The target is an ArnR1-like winged helix-turn-helix domain-containing protein from Nitrososphaerota.

Target sequence: MEKKVSVDIKEIDAVSWQVVERILLIFYEQGSLKKSQIAMKSGLKYTTCMRYLKWLNEKMDFIAFELSSDNRQIQSIQLTSQGISFCKNKIFEKYNVDVKKNNGQLFA

Starting minibinder sequence: LLRELAGYVPKLKGASKRELEAMKRMFERMLREAEARARRYRRMGGRARREEEYEEDVVRALRFLIRYAEFLIAQQ

Predicted structure:
């Protein structure tokens, strides 16, 4: 072991199906949102929320970022067509809110 | 194992229906095994908290991969 592992496994470890569904549902209901708005509505810490959004964008192509006119900042965020289709496949019919209970941690 | 599971997302996107079904069955086996390990560690209490948390993360990843595979199969 030459060096401590500092890989993105923790980002995947923090990813939960219920959080992903919650984020997608928020976009499905609200449309386009700013970074702070989706973080606030999802109940996630800002950095955790950004990791989920990056993952959803890069790995699944479920969300898209619209950049500011100078291409330096994310202006808004919304579902892609694939993201909308994923939401429509009744994935939300199984959604419930009791996931927070047994471990006492949602995604701090 | 978690690193390997994260790598399956792009592989699922490129897979045929037959491949998706095969990978889904594999994930289901791994899920049952991870759930069993998580339960065993949970009974051990705080002495195995790190191990339990790891297995719970594996379970979470596998459940996600199964649902994503189902989504992709439905698109076939």

All structures and binding effects here are computational predictions, with no experimental measurement behind them.

## Variant 1: K13W

Q: The reference, meaning the best design so far, begins as the starting binder. Its Lys13 grazes target Lys59, Met60 and Asp61. Is K13W likely to make the binder stickier?

A: No, likely less sticky. No reliable pose emerges, so the reason is uncertain, but a bulky indole may fit this partly charged edge poorly.

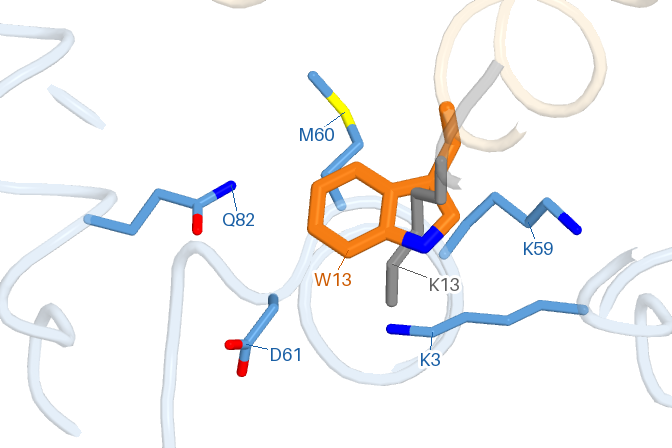
K13W near target Lys59, Met60 and Asp61, with the old side chain gray, the new one orange and target residues blue. Each close-up shows one of several predicted models, with close polar atoms joined by dashes; some don't hold up in repeat predictions, and the text doesn't count them.

## Variant 2: F64N

Q: Binder Phe64, on helix 3, packs against target Trp17, Val20, Trp55 and Met60. Is complex formation favoured or disfavoured by F64N?

A: Disfavoured, by prediction, and the binder's placement becomes uncertain. A small polar amide probably cannot replace a phenyl ring against this hydrophobic patch.

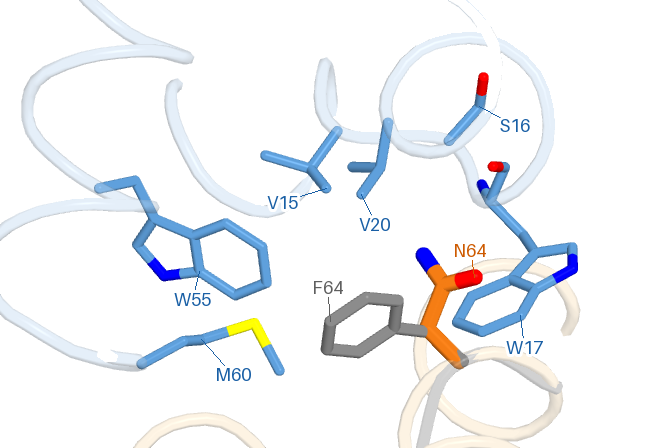
F64N with target Trp17, Val20, Trp55 and Met60.

## Variant 3: A6N and Y68G

Q: Binder Ala6 makes no lasting contact, while Tyr68 rests on target Met60 and Phe62. Does the A6N, Y68G variant retain less affinity than the reference?

A: Yes, it is predicted to retain less, with no dependable pose. Glycine removes aromatic packing and may loosen helix 3, though Asn6 could share responsibility.

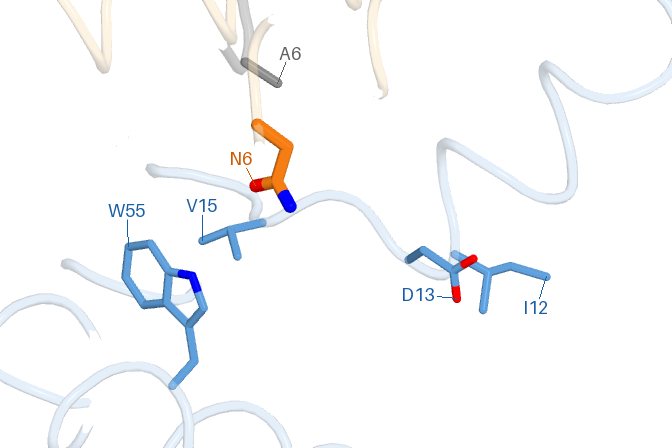
A6N near target Asp13, Val15 and Trp55.

## Variant 4: F64L and R67K

Q: Binder Phe64 covers the hydrophobic patch, and Arg67 forms a salt bridge with target Glu21. Assume F64L and R67K are introduced. Is binding predicted to drop?

A: Yes, it is predicted to drop, and the pose is unresolved. Both substitutions are conservative, but leucine may cover less of the patch and lysine may pair differently.

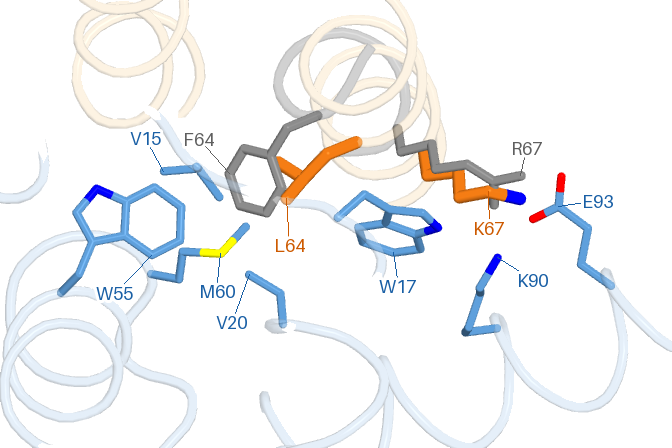
F64L and R67K with target Trp17, Trp55, Met60 and Lys90.

## Variant 5: F64Y and F71Q

Q: Along helix 3 from Phe64, binder Phe71 lies against target Phe62, Ser85, Phe86 and Asn89. Would you expect F64Y with F71Q to destabilise the complex?

A: Yes, the complex is likely destabilised, and no trustworthy pose appears. Both substitutions bring polar groups to largely hydrophobic contacts, so either could be costly.

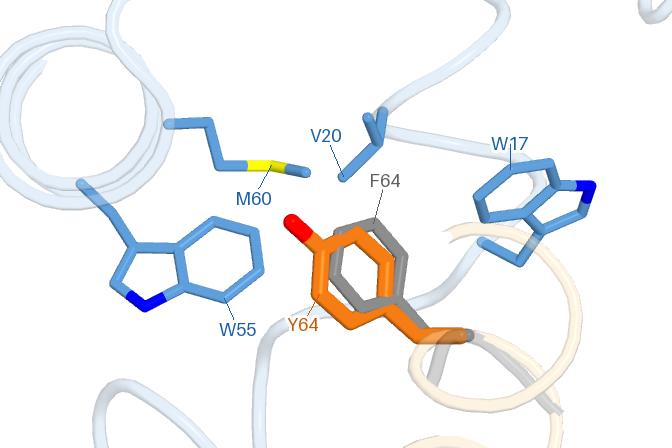
F64Y with target Trp17, Val20, Trp55 and Met60.

## Variant 6: V9Y

Q: Binder Val9, on helix 1, leans on target Lys59. Is V9Y likely to make the binder stickier?

A: No, it is expected to be less sticky. Without a settled pose we can only infer that tyrosine is too large for the space.

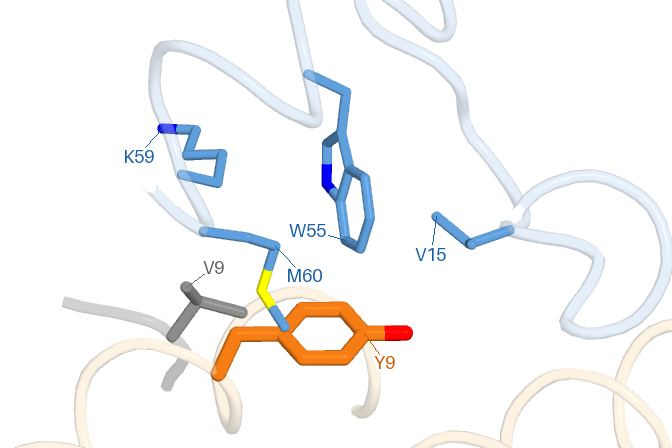
V9Y near target Trp55, Lys59 and Met60.

## Variant 7: K13E and D57N

Q: Binder Lys13 skims target residues 59 to 61, and Asp57 has no regular partner. Do K13E and D57N favour or disfavour complex formation?

A: Formation is predicted to be disfavoured, and the binding mode is unclear. Glu13 might repel target Asp61, but the effect of Asn57 cannot be separated out. The starting design remains the reference.

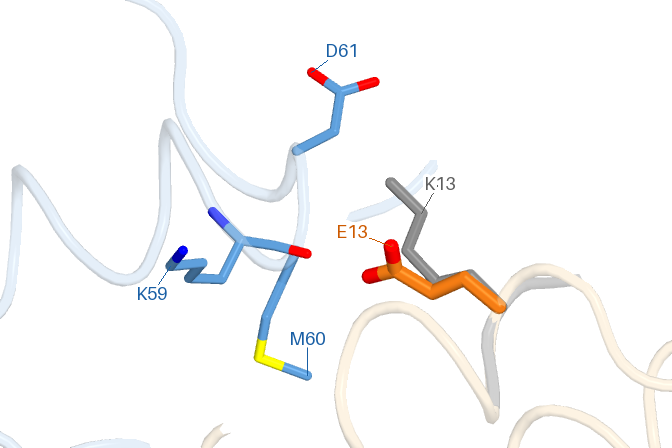
K13E near target Lys59, Met60 and Asp61.

## Variant 8: A6T and R67D

Q: Binder Ala6 lacks a stable contact, and Arg67 pairs with target Glu21. Does the A6T, R67D variant retain less affinity than the reference?

A: No, it is predicted to hold more, and it becomes the reference. Thr6 packs against target Asp13, Ala14, Val15 and Trp55 and hydrogen-bonds to the Val15 backbone. Asp67 meets target Phe86 and Lys90 and forms a salt bridge with Lys94. Binder Arg3 also pairs with target Asp13.

Threonine offers both a methyl and a hydroxyl to the target's loop, and an acid complements the lysines. Either or both may explain the gain.

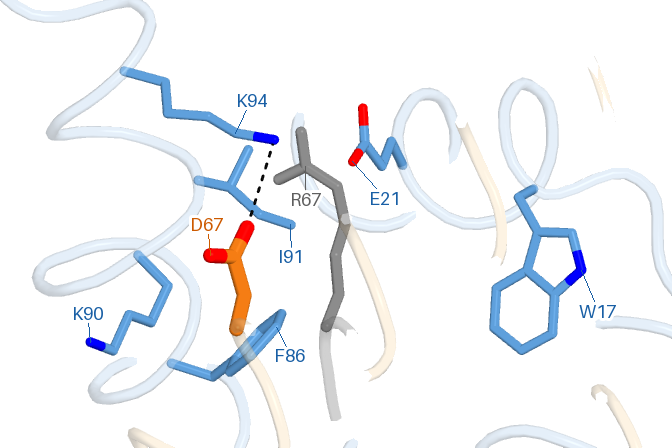
R67D with target Glu21, Phe86, Lys90 and Lys94.

## Variant 9: L65K and E70K

Q: Binder Leu65 brushes target Trp17, and Glu70 forms a salt bridge with target Lys90. Suppose we introduce L65K and E70K. Is binding predicted to drop?

A: Yes, it is predicted to drop sharply, leaving no credible pose. Lys70 probably turns attraction into repulsion, while Lys65 puts a charge where a hydrophobic side chain sat.

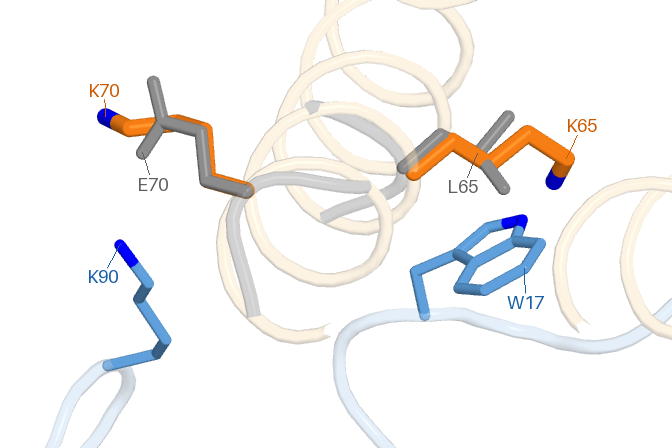
L65K and E70K with target Trp17 and Lys90.

## Variant 10: A61G

Q: Binder Ala61, on helix 3, packs against target Trp17. Would you expect A61G to destabilise the complex?

A: No, the complex is likely stabilised, and this variant becomes the reference. Gly61 only grazes Trp17, but binder Leu5 now packs on that ring, and Asp57 reaches target Ser16 and hydrogen-bonds to the Trp17 backbone. Binder Val9 loses Trp17, and Phe64 loses target Glu21. Removing the methyl may let the partners settle closer, outweighing glycine's usual cost in a helix.

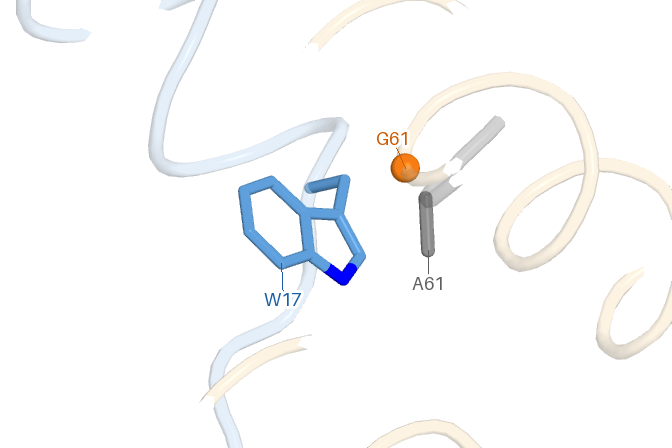
A61G beside target Trp17.

## Variant 11: T6Q and F71L

Q: Binder Thr6 holds the target's loop at residues 13 to 15, plus Trp55. Binder Phe71 touches target Phe62, Gln82, Ser85 and Phe86. Are T6Q and F71L likely to make the binder stickier?

A: No, likely less sticky. Gln6 keeps the Val15 hydrogen bond but loses target Asp13, and Leu71 loses Ser85. Binder Arg3 gives up its salt bridge and Tyr68 leaves target Phe86. New contacts, from binder Lys13 to the target Lys59 backbone and binder Phe64 to target Phe62, apparently do not compensate.

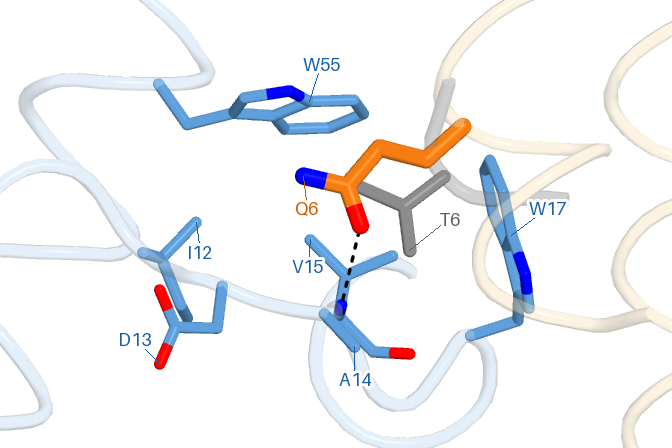
T6Q with target Asp13, Ala14, Val15 and Trp55.

## Variant 12: F64G

Q: Binder Phe64 now sits among target Trp17, Val20, Leu24, Met60 and Phe86. Is complex formation favoured or disfavoured by F64G?

A: The prediction is that it is disfavoured. Gly64 hardly reaches Trp17, binder Leu5, Thr6 and Asp57 shed contacts, and Asp67 lies near the like-charged target Glu21. Losing the ring probably leaves a hollow in the middle of the interface.

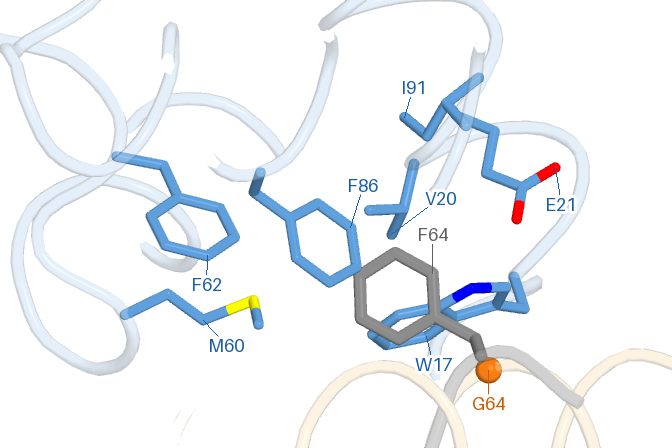
F64G with target Trp17, Val20, Met60 and Phe86.

## Variant 13: T6N and E51P

Q: Binder Thr6 touches the target's loop and Trp55 and bonds to the Val15 backbone, while Glu51 has no steady partner. Does the T6N, E51P variant retain less affinity than the reference?

A: Yes, far less, by prediction. Asn6 stays on the loop but loses Trp55, and its hydrogen bond moves to the target Ile12 backbone. Pro51 stays off the target, yet proline lacks the amide hydrogen a helix needs and may distort helix 3. Either could contribute.

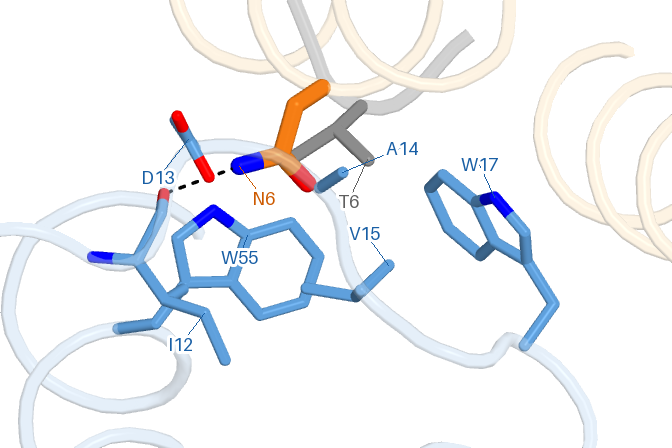
T6N with target Ile12, Val15 and Trp55.

## Variant 14: G14K and E33F

Q: Neither binder Gly14, on helix 1, nor Glu33, on helix 2, consistently touches the target. Assume G14K and E33F are introduced. Is binding predicted to drop?

A: No, it is predicted to rise, and this variant becomes the reference. Neither new residue engages the target, so contacts do not explain the gain. An effect on the binder's own fold is possible.

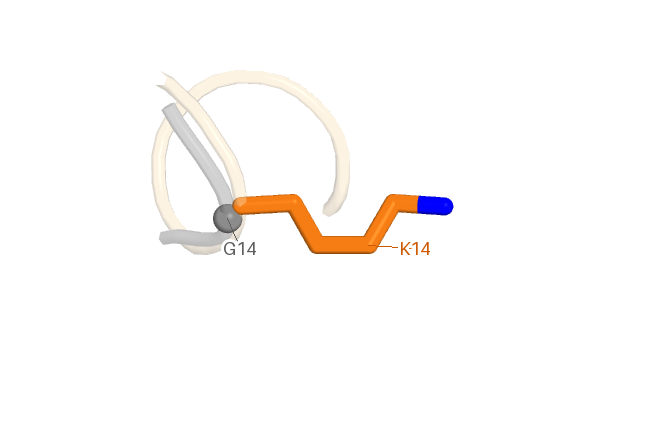
G14K, with no target residue close enough to draw.

## Variant 15: F64M and L65A

Q: Binder Phe64 contacts target Trp17, Val20, Glu21, Leu24, Met60 and Phe86, and Leu65 packs on Trp17. Would you expect F64M with L65A to destabilise the complex?

A: Yes, it is likely destabilised. Met64 keeps only Trp17, Val20 and Phe86, and Ala65 loses touch with the target. Helix 1 rearranges its contacts, with Val9 trading target Trp55 and Lys59 for Trp17. The slimmer pair probably fills the site less well.

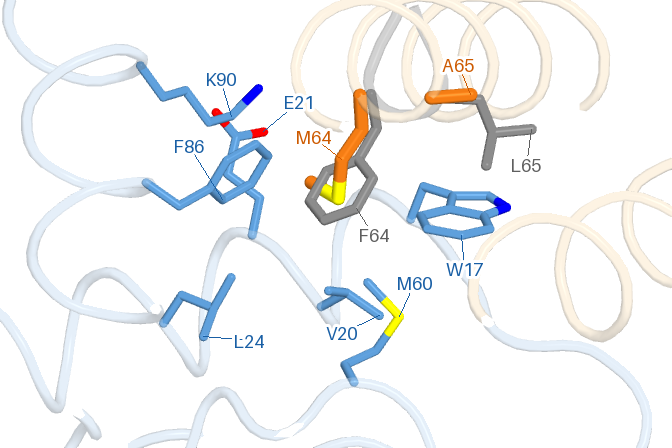
F64M and L65A with target Trp17, Val20, Leu24 and Phe86.

## Variant 16: M23F and E53L

Q: Binder Met23, on helix 2, and Glu53, on helix 3, have no persistent target contacts. Are M23F and E53L likely to make the binder stickier?

A: No, binding is likely about unchanged. Both new side chains also stay off the interface, which plausibly explains the result, and the reference stands.

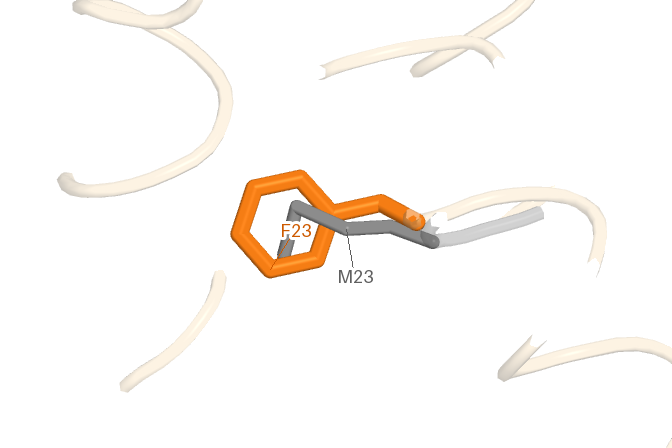
M23F, with no target residue close enough to draw.

## What the target wants

The best design is variant 14, carrying A6T, G14K, E33F, A61G and R67D. It is predicted to bind far better than the start, with a confidently modelled interface.

Final sequence: LLRELTGYVPKLKKASKRELEAMKRMFERMLRFAEARARRYRRMGGRARREEEYEEDVVRGLRFLIDYAEFLIAQQ

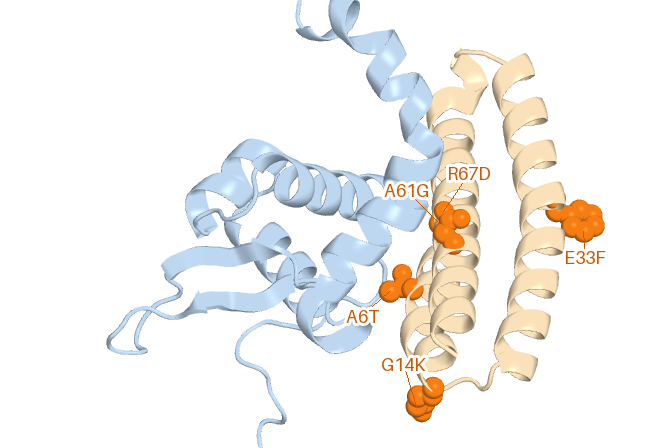
The final complex, with the target pale blue, the binder pale orange and substituted side chains as orange spheres.

The predictions favour a hydrophobic centre on helix 3. Binder Phe64 fills the patch around target Trp17, Val20, Leu24 and Met60, while Tyr68 and Phe71 cover target Phe86 and its neighbours. Every variant replacing Phe64 fares worse, although only asparagine and glycine are tried alone.

Around target Trp17, they favour leucines at binder positions 5 and 65, glycine at 61, and Asp57 bonding to the target's backbone. On helix 1, compact side chains suit: Thr6 against the Val15 loop, and Val9 against target Trp55, Lys59 and Met60. Acids at binder positions 67 and 70 complement target Lys94 and Lys90.

The predictions argue against bulky aromatics at binder positions 9 and 13 and against small or polar residues at 64. Less certainly, since these changes come in pairs, they discourage removing the rings at 68 and 71, placing lysine at 65 or 70, and putting proline in helix 3.